# Tuning a minibinder against a putative pterin-4-alpha-carbinolamine dehydratase

The target was a putative pterin-4-alpha-carbinolamine dehydratase from Flavobacteriales, possibly a single domain of the full protein. Its binding site was largely helical, with hydrophobic side chains set among charged ones. All structures and outcomes here were computed, so the effects on binding, however believable, are predictions rather than measurements.

Target sequence: MNRLLSEEEVNQELKKISSSWNIKSKFLERQFVFKNFNDAFNFMKLVSVKCEDLNHHPKWTNVYNKVSVELYTHDLDGLTKKDFELCSFMDETFDKN

Starting minibinder, 63 residues: MIRLALSDDRYDVYSQVSKKGDKDVLFLVIYDKKTGMFAKPAYYPKDADPKEAAKDALARYLQ

Here is the predicted structure of the unmutated complex.
């Protein structure tokens, strides 16, 4: 069951994802920068598979080689484990190692 | 990091160590080069061999 995370739970989840994610207001946000447009778009294509499987979707913008992402669970007005699961997936997809 | 685990004339199977909930898993997704579409992903234990997992995923998908 998807539910709002407490401040303590959010702090624990933040330890599990890249330090490049920030909390701004109620949103998790990160910008991913790629070598070129094709890599940025391929990142979005692969992440979209996970979004559909999880039934949870980001607010995101692609400008050339950059993908800016905001994650938030609108219907619960806060952050949930689904937000952090997408963060982890995006981190793993972006990680070159 | 996404990796190509298996490829033939029609399908590419990509793998990535990832999370499902709190569990570490091996995420696999099949790309059908003829239709240009991804299939629903499959999940395997984190330490599964990617090539063997990809063969299994593709065999199940083609059933």
């Amino acid at each position: 069951m998807n539910r709002l995370l407490s401040e303590e739970e959010v702090n624990q989840e933040l330890k599990k994802i890249s330090s490049s994610w920030n909390i701004k207001s109620k949103f998790l946000e990160r910008q991913f920068v790629f070598k070129n447009f094709n890599d940025a778009f391929n990142f979005m294509k692969l992440v979209s598979v996970k979004c559909e499987d999880l039934n949870h979707h980001p607010k995101w913008t692609n400008v050339y080689n950059k993908v800016s992402v905001e994650l938030y669970t609108h219907d619960l007005d806060g952050l949930t484990k689904k937000d952090f699961e997408l963060c982890s997936f995006m981190d793993e997809t972006f990680d070159k190692n | 990091m996404i990796r190509l685990a298996l490829s033939d004339d029609r399908y590419d199977v990509y793998s990535q160590v990832s999370k499902k909930g709190d569990k570490d898993v091996l995420f696999l997704v099949i790309y059908d080069k003829k239709t240009g579409m991804f299939a629903k992903p499959a999940y395997y234990p984190k330490d599964a061999d990617p090539k063997e997992a990809a063969k299994d995923a593709l065999a199940r998908y083609l059933q």

At the start, the binder's I2, F27, F38 and P41 covered the target's hydrophobic L46, V49 and F89. Binder M1 and Q16 lay against target E92, Y43 hydrogen-bonded to target K50 and D53, and the stretch from K19 to D22 met target K50, K81 and E85. Each candidate was made from the best design so far, called the parent sequence, and compared with it. Changes always refer to the binder.

1. Checked in silico, M1P with K20Y looked like a wash. At the binder's N-terminus, proline kept methionine's contact with target N97 but lost the contact with K96 and the backbone hydrogen bond to E92. On strand 2, tyrosine only grazed the target, as lysine had. Binder Y43 also lost its hydrogen bond to target K50. The contacts did not explain why these losses cost so little, and neither change was kept.

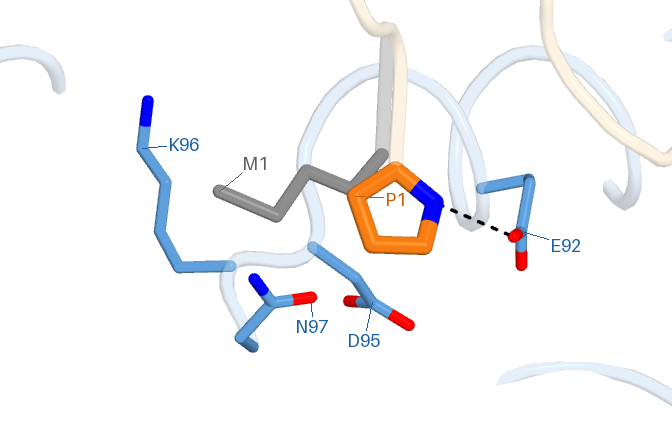
M1P beside target E92, D95, K96 and N97, with the old side chain in gray, the new one in orange and target residues in blue. Dashes in these pictures mark polar contacts in a single prediction; the description keeps to bonds found in a majority of the models.

2. With K19W, recognition of the target was predicted to deteriorate sharply. The strand 2 lysine had made a backbone hydrogen bond to target K50, whereas the tryptophan variant could not be placed reliably on the target. A rigid, bulky ring may have been a poor substitute for a flexible, positively charged chain. K19 stayed.

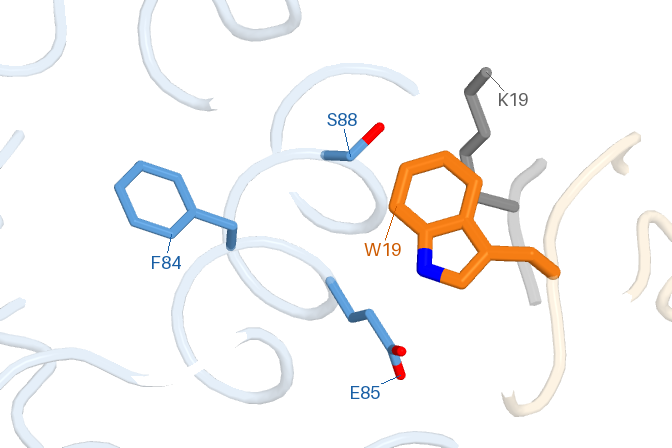
K19W with target F84, E85 and S88.

3. After Q16L, the complex was expected to form about as readily as before. On strand 2, glutamine had rested against target E92 and T93 and hydrogen-bonded to T93. Leucine traded T93 for F89 while keeping E92, and binder M1 gained a backbone hydrogen bond to that glutamate. New hydrophobic packing plausibly offset the lost polar contact. The parent sequence was unchanged.

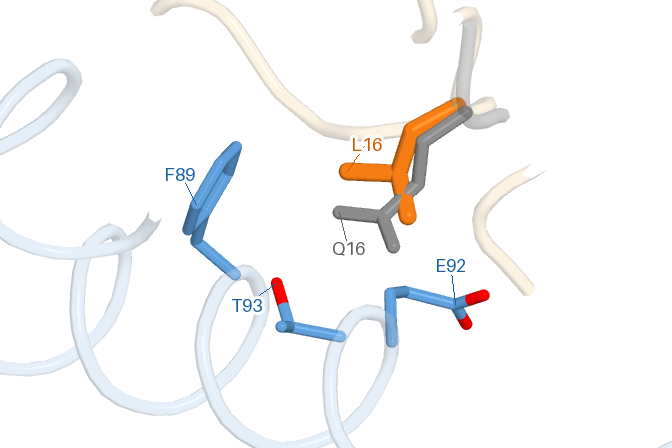
Q16L with target F89, E92 and T93.

4. The V17R variant's predicted affinity appeared higher than that of the parent sequence. Valine, on strand 2, had scarcely reached target E92. Arginine lay against it and formed a salt bridge, while binder M1 added a backbone hydrogen bond to the same residue. A polar side chain with more reach probably suited this acidic neighbor better than a short, greasy one. V17R was carried forward.

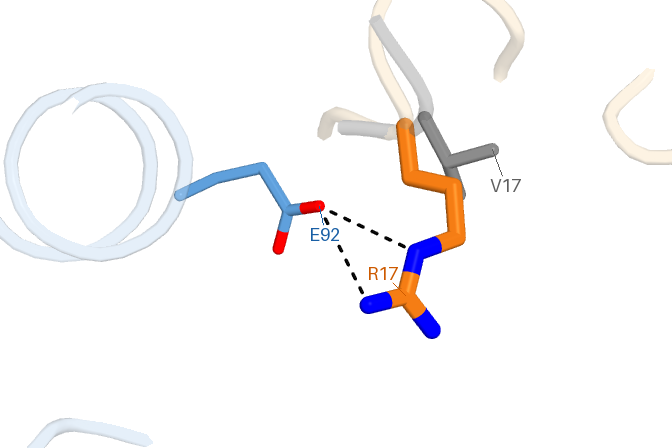
V17R with target E92.

5. With K20Y alone, modelled affinity stayed roughly level. In the new parent sequence, this strand 2 lysine formed a salt bridge with target D53. Tyrosine merely brushed D53 and E85, while binder K19 settled against target E85. Either the bridge was worth little or the neighboring contact made up for it. The change was dropped.

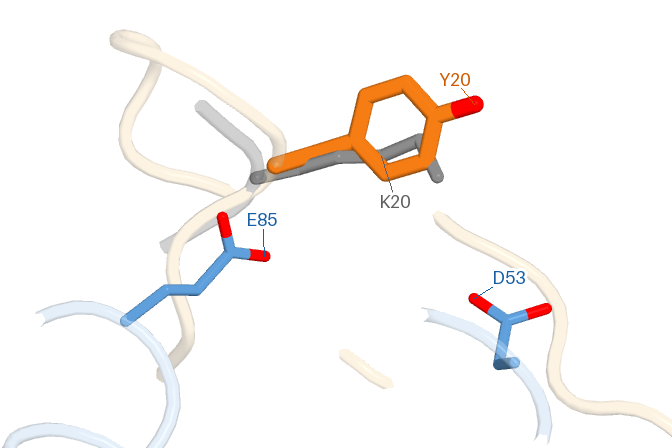
K20Y with target D53 and E85.

6. Y31I and P41Y, checked together by computation, looked like a major downgrade. Binder Y31, on strand 3, had hardly met target K45, but the loop residue P41 had sat against V49 and D53. No dependable binding arrangement emerged for the variant. Replacing a compact proline with a large ring may have disrupted the fit, though the effect of Y31I could not be separated out. Both were discarded.

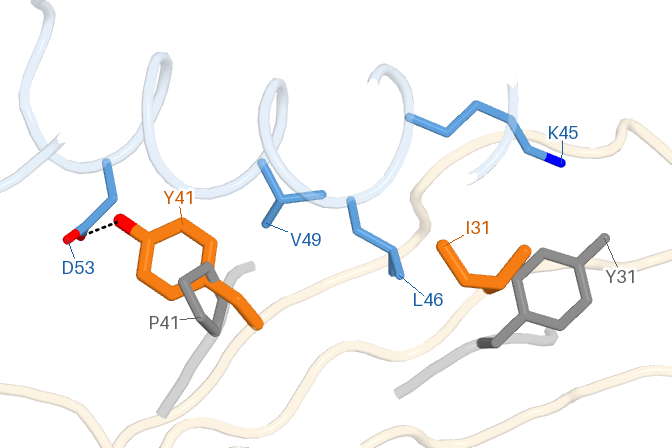
P41Y and Y31I with target K45, L46, V49 and D53.

7. Making A39E and Y43W was expected to leave recognition of the target far poorer. The binder's loop residue A39 had skimmed target V49, and Y43, on strand 5, had hydrogen-bonded to K50 and D53. The variant's position on the target was uncertain. A charge beside valine or the loss of tyrosine's hydroxyl could have been responsible, but neither change was tested alone. The parent sequence stood.

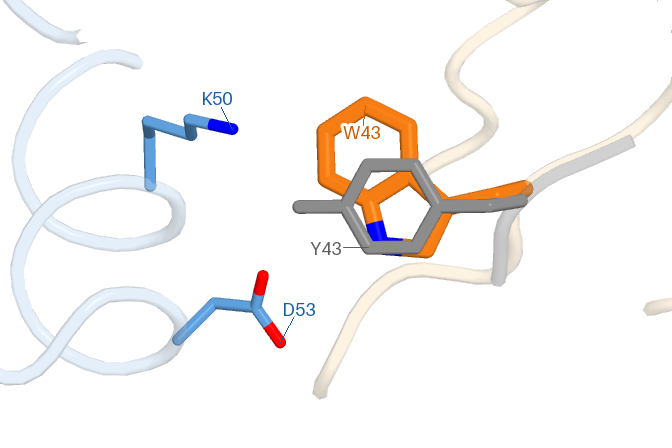
Y43W with target K50 and D53.

8. Upon F38Y, the complex was predicted to form more readily. Phenylalanine on strand 4 had lain against target K45 and V49, and tyrosine held those contacts while also reaching L46. The added hydroxyl lengthened the side chain without widening its ring, which may have suited a spot where hydrophobic surface met a lysine. F38Y joined V17R in the parent sequence.

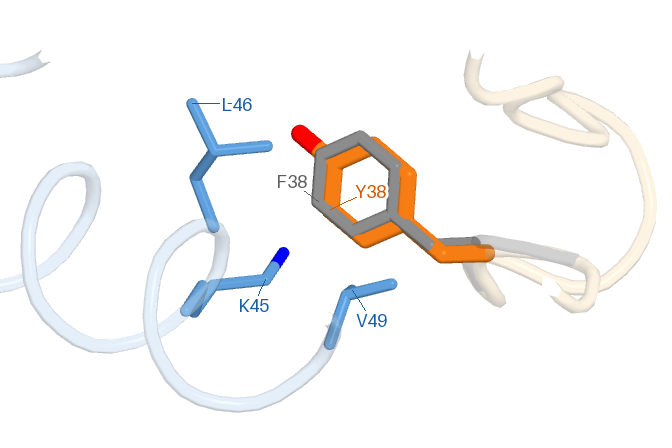
F38Y with target K45, L46 and V49.

9. The Q16A variant's computed affinity came out far below that of the parent sequence. Alanine made no lasting contact where glutamine had engaged target E92 and T93. Binder G21 also lost its backbone hydrogen bond to target E85, although F27 gained contact with target K50. Since leucine had been tolerated, this strand 2 position apparently needed enough side chain to reach the helix, with or without a hydrogen bond. Q16 was retained.

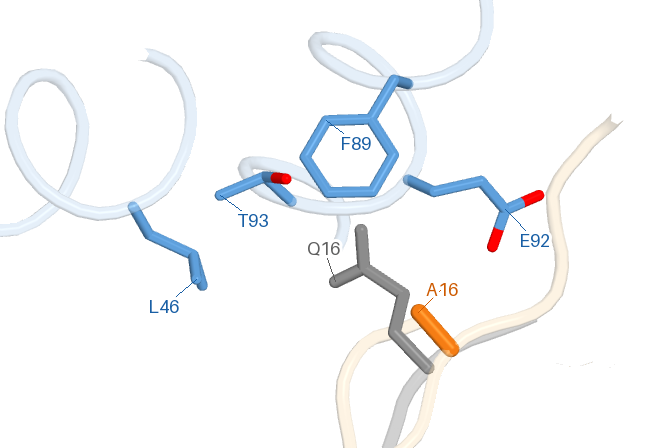
Q16A with target L46, F89, E92 and T93.

10. With K19R, predicted affinity rose above that of the parent sequence. Both residues made the same backbone hydrogen bond from strand 2 to target K50, so the contacts did not account for the gain. Arginine's longer reach and more widely spread positive charge may have suited the surroundings of target E85, although no salt bridge appeared. K19R was carried forward.

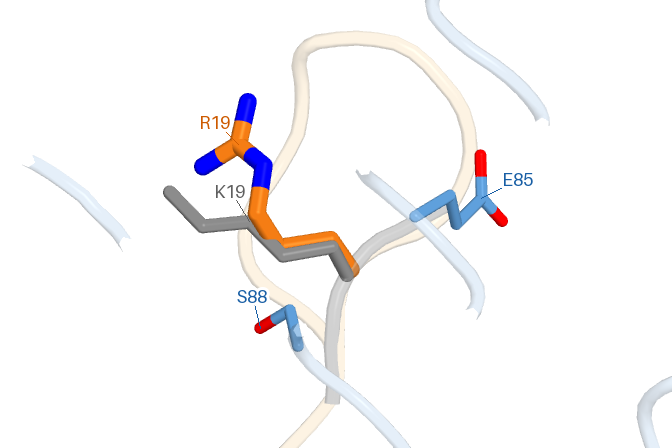
K19R with target E85 and S88.

11. In silico, Y38N looked like a downgrade. Asparagine on strand 4 still touched target V49 but gave up K45 and L46, and a new contact between binder S18 and target F89 did not make up the difference. The small amide probably could not cover the surface that the aromatic ring had. Y38 stayed.

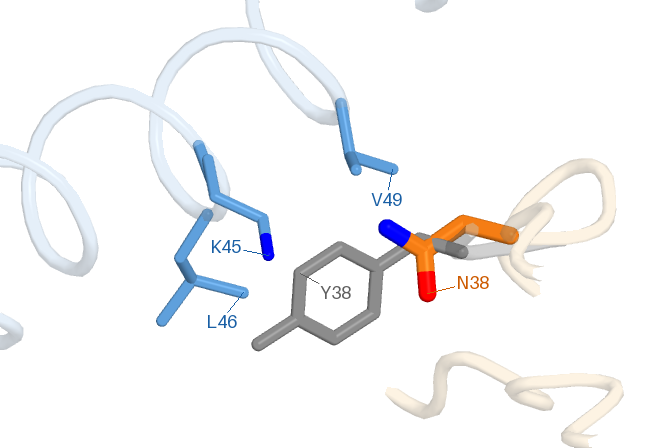
Y38N with target K45, L46 and V49.

12. With Y38W, recognition of the target was predicted to deteriorate. Despite its size, tryptophan kept only target V49, losing K45 and L46 just as asparagine had. The strand 4 position seemed to depend on the shape of the ring more than on sheer bulk. The parent sequence kept its tyrosine.

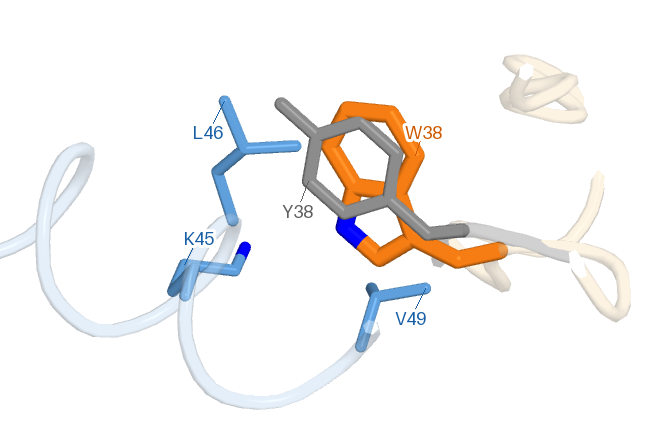
Y38W with target K45, L46 and V49.

13. Following K20R, the complex was expected to form about as readily. Arginine preserved the positive charge on strand 2 but lost lysine's salt bridge to target D53, making only glancing contact with E85. Together with K20Y, this suggested that the bridge contributed little. The change was not adopted.

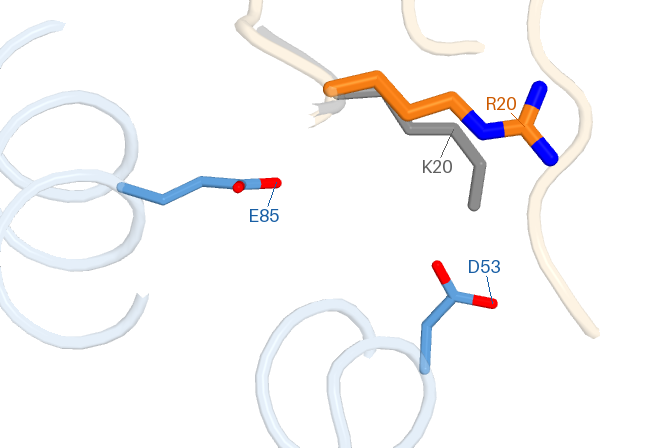
K20R with target D53 and E85.

14. The R19W variant's modelled affinity appeared much lower than that of the parent sequence. The backbone hydrogen bond from strand 2 to target K50 survived, but binder R17 lost its salt bridge to target E92, and Q16 picked up contact with target F89. Those shifts hinted that the bulky ring disturbed the strand's seating, without singling out a cause. Tryptophan had now fared badly in place of both lysine and arginine, and R19 stayed.

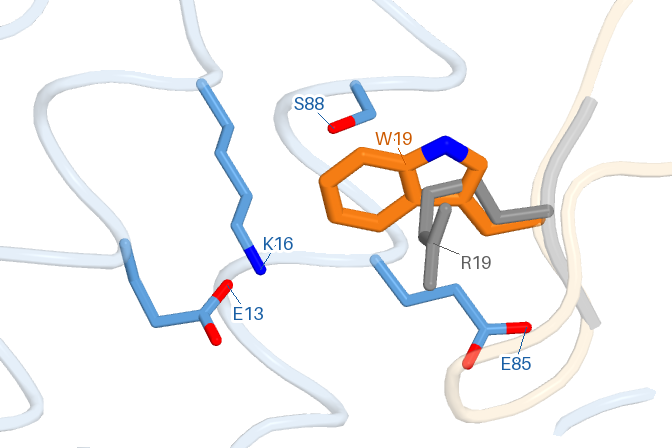
R19W with target E13, K16, E85 and S88.

15. With S18A and G21D together, expected affinity climbed above that of the parent sequence. On strand 2, serine had only skirted target K50 and F89, whereas alanine nestled against the F89 ring. In the adjoining loop, aspartate kept glycine's backbone hydrogen bond to target E85 but brought a negative charge close to it. Binder D22 gained packing against target K81 and came near the like-charged E13. Better packing may have outweighed the repulsion, though neither change could be credited alone. Both were carried forward.

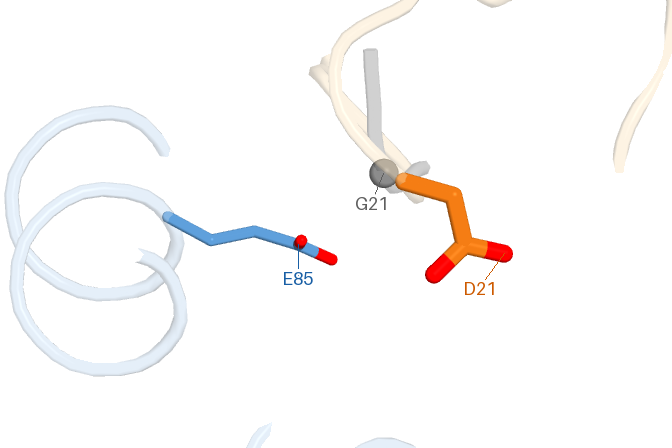
G21D with target E85.

16. A computational check of R19H pointed to a downgrade. Histidine kept the backbone hydrogen bond from strand 2 to target K50, added a hydrogen bond to S88 and removed arginine's close approach to the positive K16. Binder D22 also moved clear of target E13, but D21 lost its backbone hydrogen bond to target E85. A long, positive side chain may have mattered more to the seating of this region than those apparent gains. R19 was retained.

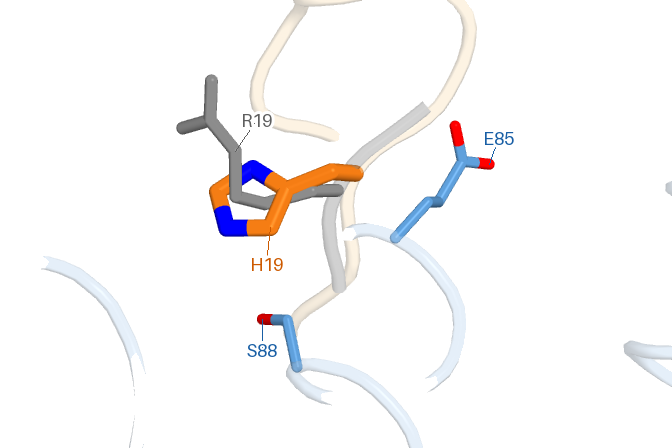
R19H with target E85 and S88.

17. With R17N, recognition of the target was predicted to continue essentially unaltered. Asparagine on strand 2 still lay against target E92 but formed no salt bridge. This suggested that the earlier gain over valine owed more to making good contact with E92 than to pairing charges. The parent sequence kept R17.

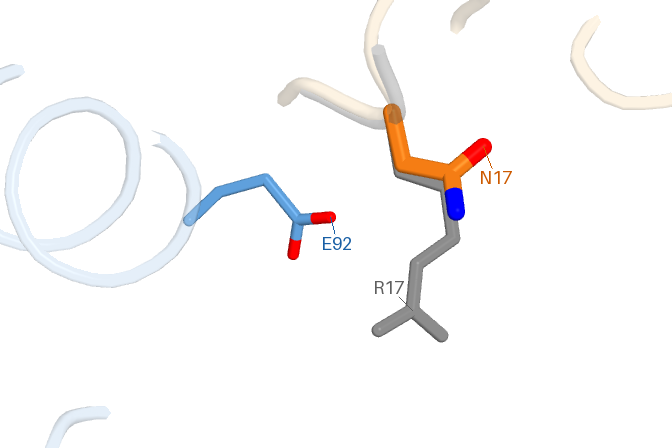
R17N with target E92.

18. When Y38W was made in the current parent sequence, the complex was expected to form less readily. Tryptophan on strand 4 again touched only target V49, where tyrosine had also covered K45 and L46. The intervening changes at binder positions 18 and 21 evidently had not altered this preference, and Y38 stayed.

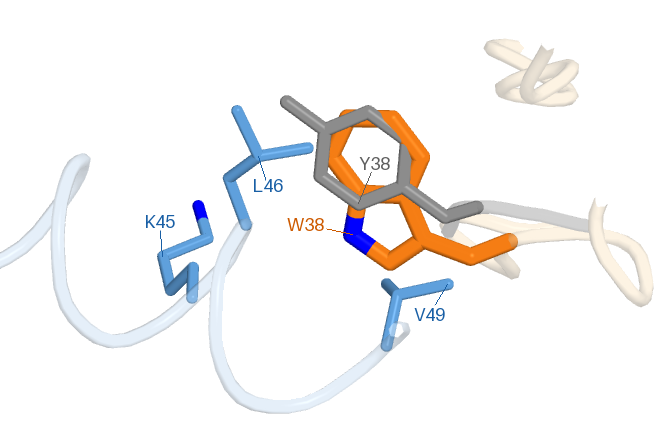
Y38W alongside target K45, L46 and V49.

19. The G36L variant's predicted affinity seemed about the same as that of the parent sequence. Glycine and leucine alike made only marginal contact with target K45. This part of strand 4 probably lay too far toward the edge of the interface for added hydrophobic bulk to help. The change was left out.

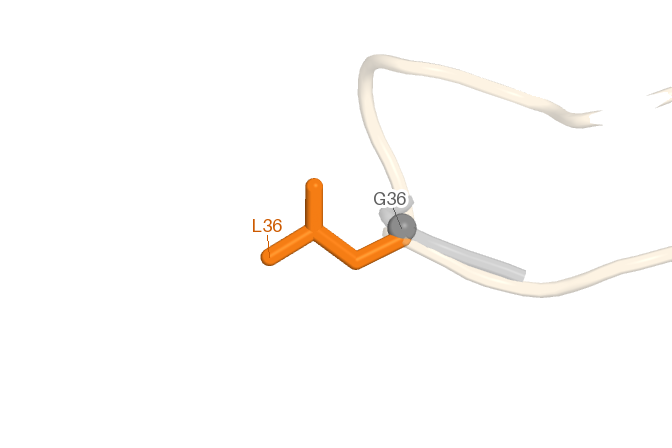
G36L, with no target residue close enough to be drawn.

The best design overall was candidate 15, which carried V17R, S18A, K19R, G21D and F38Y. It was predicted to bind far better than the starting design, and its interface was modelled with confidence.

Final sequence: MIRLALSDDRYDVYSQRARKDDKDVLFLVIYDKKTGMYAKPAYYPKDADPKEAAKDALARYLQ

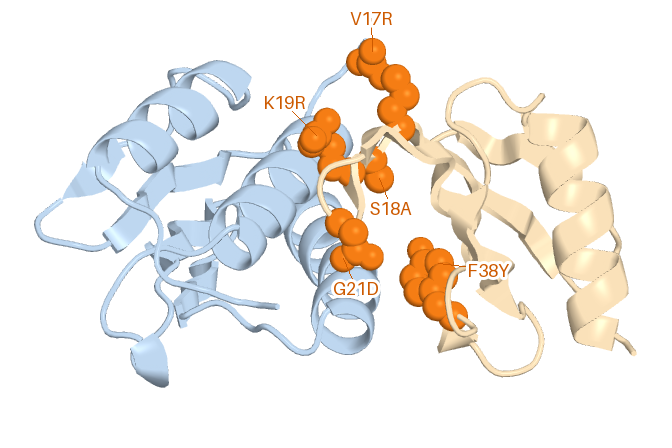
The whole final complex, with the target in pale blue, the binder in pale orange and side chains that differ from the start as orange spheres.

Against this target, the predictions favored a binder whose strand 2 fitted closely along the helix bearing target E85, F89, E92 and T93. Binder position 16 needed enough length to reach that helix, which glutamine or leucine supplied. Position 17 did best with a polar side chain touching target E92, whether arginine or asparagine. Position 19 favored a long, flexible, positive residue, with arginine ahead of lysine. Alanine at 18 and aspartate at 21 were favored as a pair.

Across the site, tyrosine at binder position 38 gave the best modelled coverage of target K45, L46 and V49. Binder P41 and Y43 looked worth preserving against target V49, K50 and D53, although each was changed only alongside another residue. Binder I2, F27 and D22 also held contacts in the final model but were never varied, while positions 20 and 36 tolerated the substitutions tried without benefit.

The predictions argued against alanine at binder position 16, tryptophan or histidine at 19, asparagine or tryptophan at 38, and the pairs Y31I with P41Y and A39E with Y43W. Even on this highly charged surface, they favored side chains of suitable length and shape more consistently than an extra salt bridge or hydrogen bond.